A binder for this site on the Corynebacterium replication protein RepA had to cover exposed nonpolar and aromatic side chains on a helical surface while accommodating the charged groups beside them. All structures and effects described here were computed, and none was confirmed by experiment.

Target sequence: MRELNKPRSMDIYIWLTVKQYWLAKNNREAYTFTWDMIAANFATSEITSTTQMRDFRRRTKEAIEEVSKVWPNSGIEANTDGVTVTRTAPSVHQKPPRPELD

Starting minibinder, 78 residues: SPFEELLKQLPPEERRVAILQREAMRRYAPNFKIFPELRRNPKTGKPFVAFLVRDEDGKEFSLLDPSALDVFEKLLNS

The binder's second and third helices lay against target M10, Y13 and I14, and its strands and loops reached target T17, Y21 and K25. Swaps always refer to binder residues. Each variant was made from, and compared with, the best design so far, called the working design.

The first variant combined E23D, E56S and S67T. Of the old residues, only E56 held a steady contact, a salt bridge to target K25. The swaps were predicted to be tolerated but were not kept. The pose shifted and S56 only grazed K25, suggesting that this bridge was dispensable, perhaps because binder D55 and D57 also paired with that lysine.

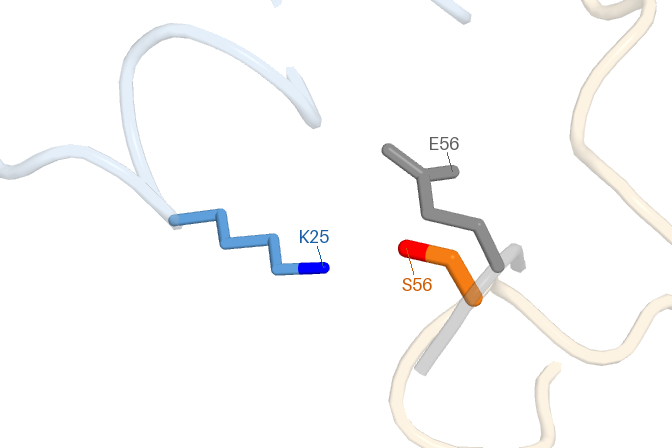
E56S near target K25, with the old side chain gray, the new one orange and target residues blue. Dashes in these pictures mark polar contacts in a single prediction; only those that persist from model to model count as bonds in the text.

I19E and E23A changed residues without steady target contacts, while L63K replaced a leucine resting on target T17. Predicted affinity decreased sharply, and the set was dropped. No reliable pose emerged. Putting charges in place of nonpolar side chains may have disturbed the interface or the binder's own fold.

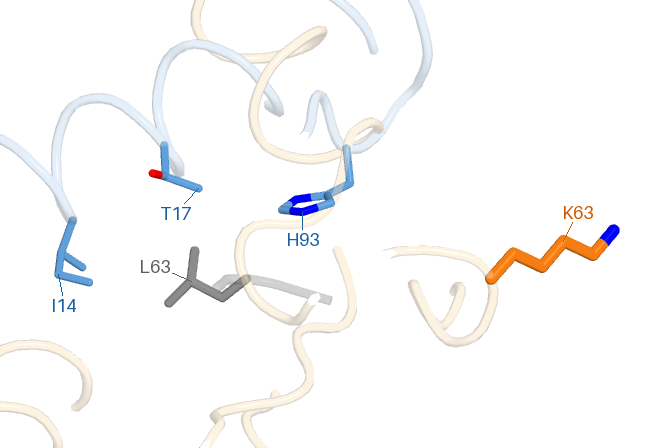
L63K laid onto the earlier design's pose, with target I14, T17 and H93.

L63Y was paired with F72A, which removed a ring lying against target M10, Y13 and I14. Predicted affinity was essentially unchanged, and the working design stood. Y63 reached I14 and hydrogen-bonded to T17, whereas A72 retained only M10. A gain at one position may have offset a loss at the other.

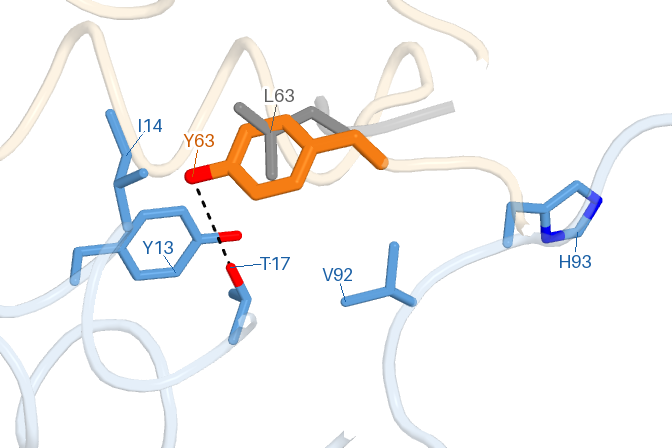
L63Y with target Y13, I14, T17, V92 and H93.

E23S came with R27E, which reversed a charge paired with target D11, and F72H, on the M10, Y13 and I14 patch. This variant was a poorer predicted binder and was discarded. Its placement was uncertain, but repulsion from D11 and a polar ring on a greasy patch were both plausible costs.

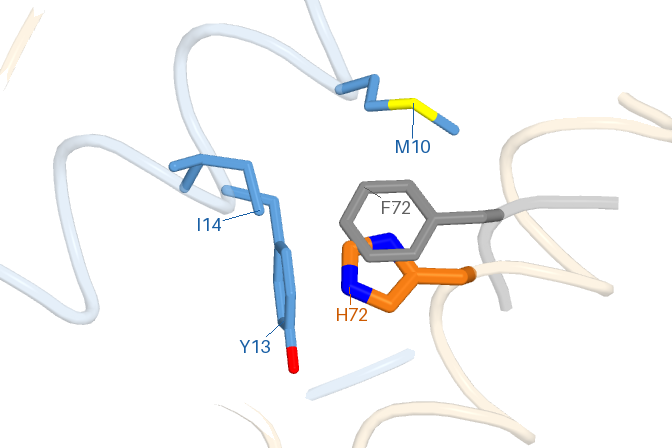
F72H with target M10, Y13 and I14.

I19V, away from the target, accompanied L63N and L76Q, which replaced leucines touching target T17 and M10, respectively. The combination was expected neither to help nor to hurt and was not adopted. In a shifted pose, N63 hydrogen-bonded to T17 and Q76 hardly reached M10. Position 63 apparently accepted a neutral polar group able to pair with the threonine hydroxyl.

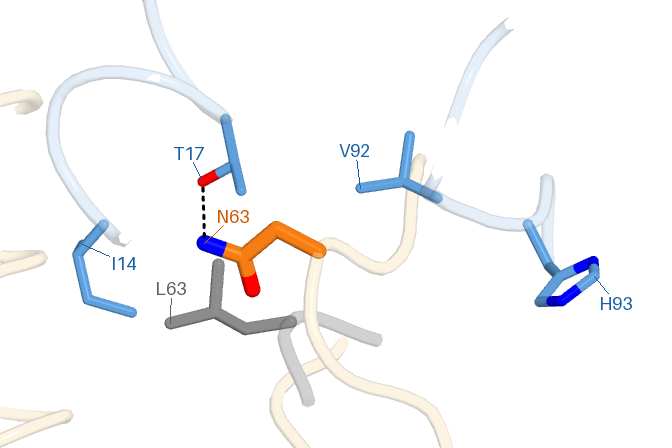
L63N with target I14, T17, V92 and H93.

V71I and L76Y enlarged residues of the third helix that touched target V70 and M10, respectively. The pair was predicted to stabilize the complex and entered the working design. The pose moved, I71 reached Y13 as well as V70, and Y76 lay against M10. Fuller coverage of this nonpolar surface probably helped, although neither swap was tested alone.

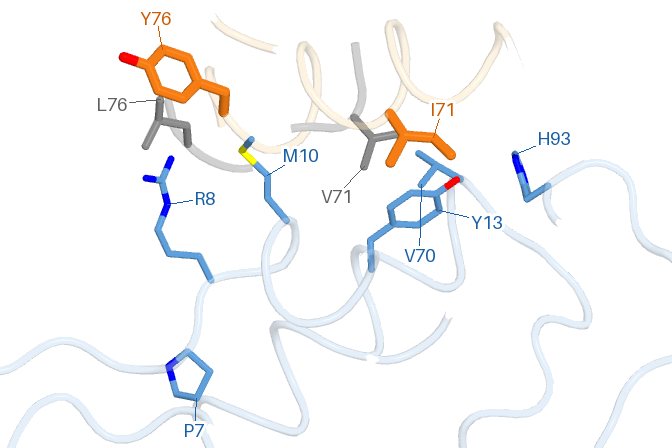
V71I and L76Y with target P7, R8, M10, Y13, V70 and H93.

S67K altered a residue with no steady partner, and I71E one that contacted target Y13 and V70. Together they were predicted to be damaging and were rejected. No dependable pose was obtained, but burying a carboxylate against those side chains would likely be costly.

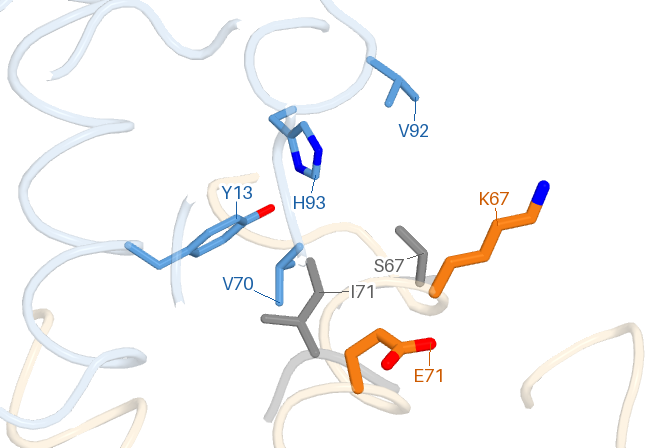
I71E and S67K with target Y13, V70, V92 and H93.

Y28I replaced a tyrosine that hydrogen-bonded to target D11 and nestled against W15, N41 and F42. With it came I71V and Y76F, beside target Y13 and M10, respectively. Predicted affinity decreased, and none was retained. V71 and F76 kept their packing partners, but I28 touched I14, W15 and V18 and no longer reached D11, N41 or F42. The ring's lost reach was a likely cause.

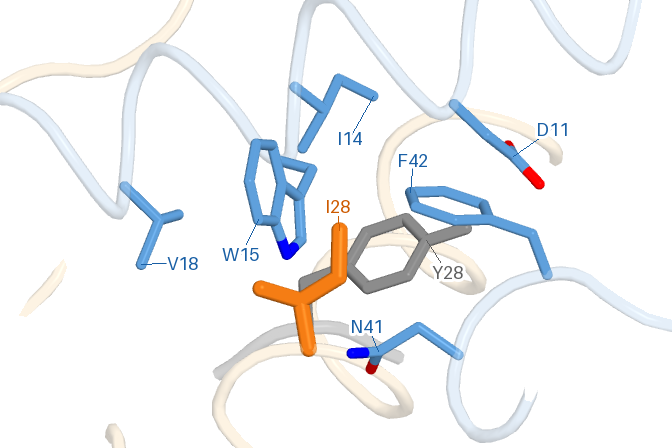
Y28I with target D11, I14, W15, V18, N41 and F42.

A24S changed an alanine against target I14, while E37D and D65W changed residues that only brushed target L101 and target V92 and Q94, respectively. The swaps were expected to hurt and were set aside. In the altered pose, S24 gained a hydrogen bond to D11, W65 leaned on Q94 and D37 had no steady partner. These contacts did not explain the decline.

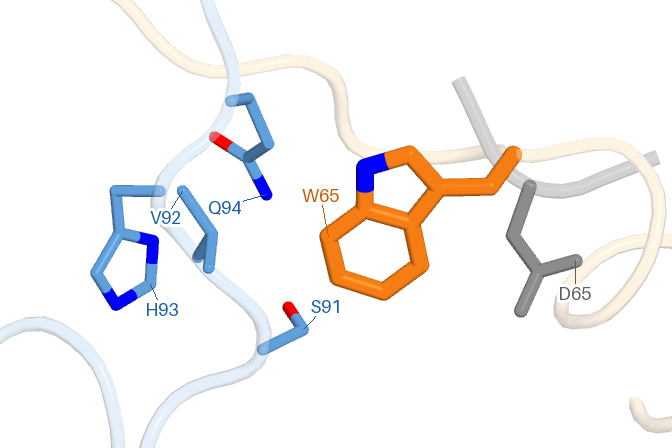
D65W with target S91, V92, H93 and Q94.

L64N changed a leucine that by then lacked a steady contact, and I71V and Y76L restored the starting residues facing target V70 and M10. The result was a poorer predicted binder, without a trustworthy pose, and was dropped. Undoing the earlier gain could account for this, leaving the effect of N64 unclear.

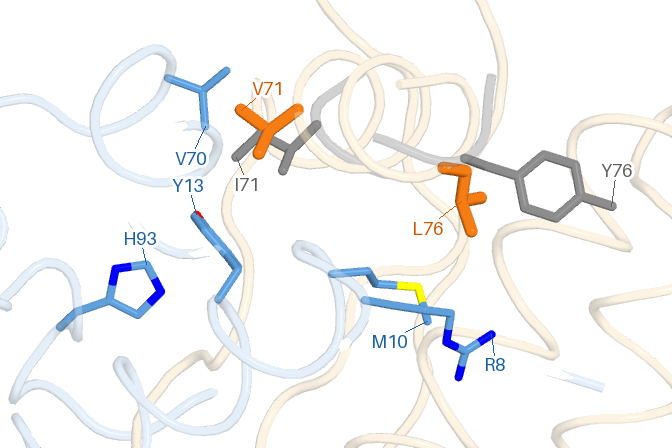
I71V and Y76L with target R8, M10, Y13, V70 and H93.

A24F enlarged the alanine on target I14, K59V replaced a lysine skimming target Y21, and F61S removed a ring packed against that tyrosine. The set was predicted to destabilize the complex severely and was discarded. The pose was unresolved, so lost aromatic packing on Y21 remained only a candidate explanation.

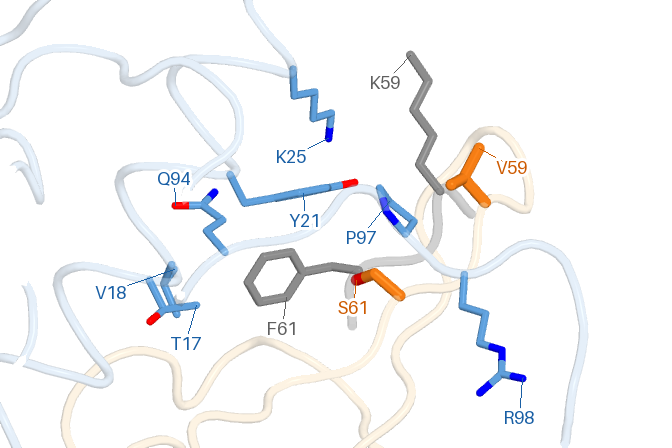
F61S and K59V laid onto the earlier design's pose, with target T17, V18, Y21, K25, Q94, P97 and R98.

D55Y replaced an aspartate that hydrogen-bonded to target Y21 and paired with K25. It was joined by A68M, at the edge of target Y13, and Y76A, on target M10. Predicted affinity fell steeply, and the working design was unchanged. No reliable pose formed, possibly because a polar anchor and nonpolar cover were removed together.

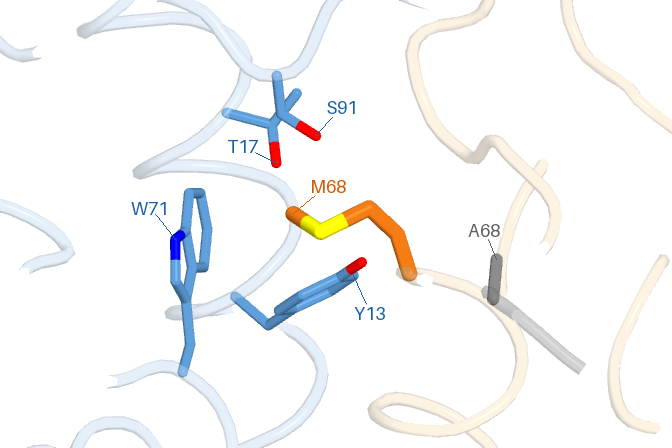
A68M with target Y13, T17, W71 and S91.

M25L and K59D changed residues that only grazed target I14 and Y21, respectively, and S78Q one with no steady contact. The variant was a better predicted binder and became the working design. With the pose shifted, L25 packed against I14, D59 formed a salt bridge with target K25, and Q78 lightly touched E66 and V70. Closer packing and an acid replacing a base near K25 may both have contributed.

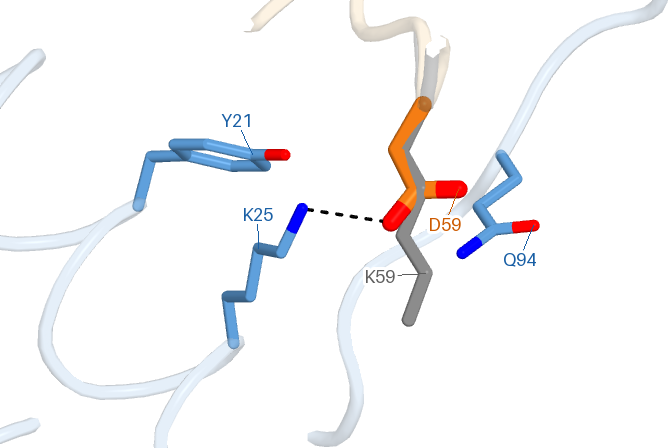
K59D with target Y21, K25 and Q94, the old binder laid onto the new pose.

L25N replaced the leucine on target I14, E37R reversed a charge now paired with target R98, and R54K altered a residue just within reach of R98. These swaps were predicted to be highly damaging and were rejected. Although the pose was uncertain, an amide against I14 and like charges meeting at R98 were plausible liabilities.

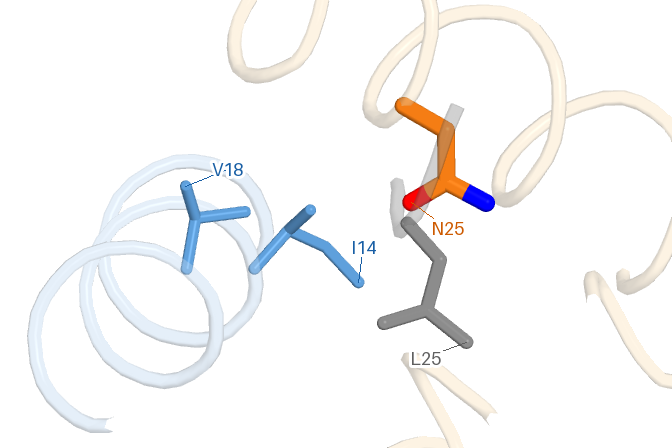
L25N with target I14 and V18.

A24R lengthened the residue on target I14, R39W changed one without a steady partner, and A68G trimmed one whose backbone hydrogen-bonded to target Y13. Predicted affinity increased, and all three were carried forward. R24 kept the I14 contact and added a salt bridge to D11, W39 lay against R98 and P99, and G68 preserved the backbone bond. Arginine probably suited position 24 by offering a nonpolar stem and a charged tip, while the indole extended the interface to the target's C-terminal loop.

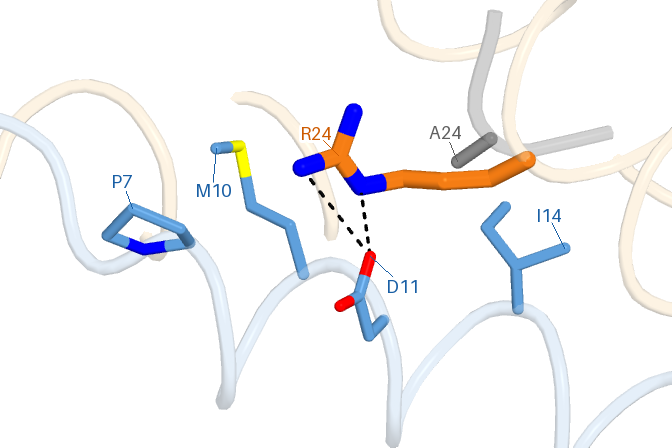
A24R with target P7, M10, D11 and I14.

L52I and S62V changed residues that skimmed and packed against target P96, respectively, and F72M the ring on target M10, Y13 and I14. The set was predicted to be advantageous and was adopted. I52 had no steady contact, while V62 and M72 kept their predecessors' partners. Elsewhere, binder Q21 gained target I14 and binder F61 gained T17, though binder Y28 lost its hydrogen bonds. Valine may have suited the proline better, and flexible methionine may have eased repacking.

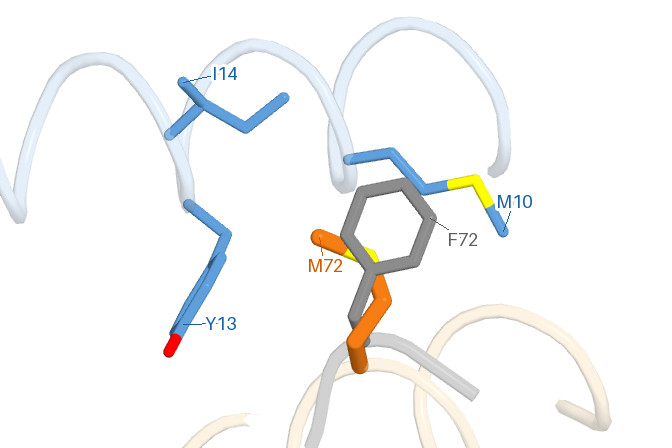
F72M with target M10, Y13 and I14.

R16K and V53L changed residues without steady contacts, and L63F a leucine now touching target Y13, I14 and T17. The swaps were predicted to be tolerated, with no clear gain, and were not kept. F63 had the same partners and K16 touched target M1, but the recent Q21 and F61 contacts disappeared. The larger ring seemed to add little.

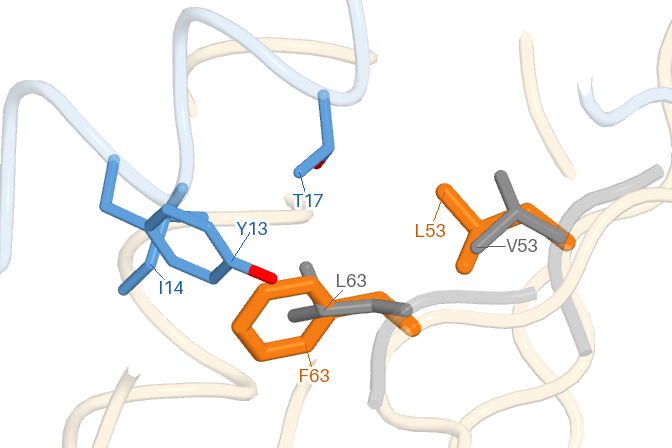
L63F and V53L with target Y13, I14 and T17.

E23A, N41D and R54E all replaced residues lacking steady target contacts. They were expected to hurt and were discarded. The new residues also made no steady contacts, although binder Y28 lost target I14 and binder D59 lost its backbone bond to Y21. The cause was unclear and may have been indirect.

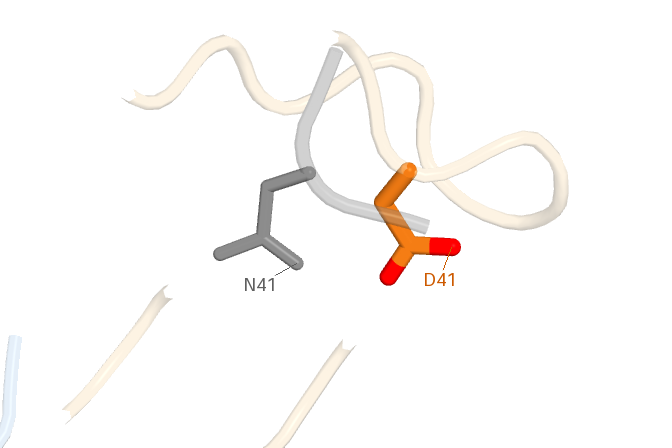
N41D, with no target residue close enough to be drawn.

The best design overall carried V71I, L76Y, M25L, K59D, S78Q, A24R, R39W, A68G, L52I, S62V and F72M. It was a far better predicted binder than the start, with a confidently modelled interface.

Final sequence: SPFEELLKQLPPEERRVAILQRERLRRYAPNFKIFPELWRNPKTGKPFVAFIVRDEDGDEFVLLDPSGLDIMEKLYNQ

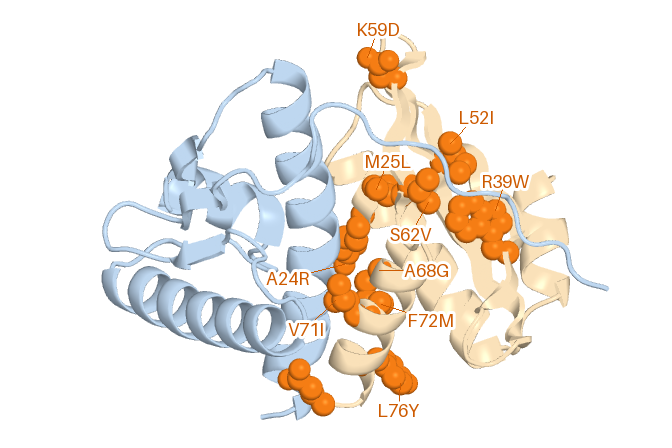
The final complex, with the target pale blue, the binder pale orange and side chains that differ from the start as orange spheres.

The predictions favored nonpolar cover over target M10, Y13, I14 and V70, supplied by binder L25, I71, M72, L75 and Y76, along with aromatic rings at binder 28, against W15 and F42, and at 61, against Y21. Binder position 63 accepted several neutral side chains. Around this core they favored complementary charges: arginine at binder 24 for target D11, aspartates at 55, 57 and 59 for K25, and glutamate at 37 for R98. Binder W39 and V62 covered the target's proline-rich loop. Because swaps came in groups, these assignments remained inferences. The predictions disfavored variants that put charged or polar groups at binder 25 or 71, removed the rings at 28 or 61, or set like charges against target D11 or R98.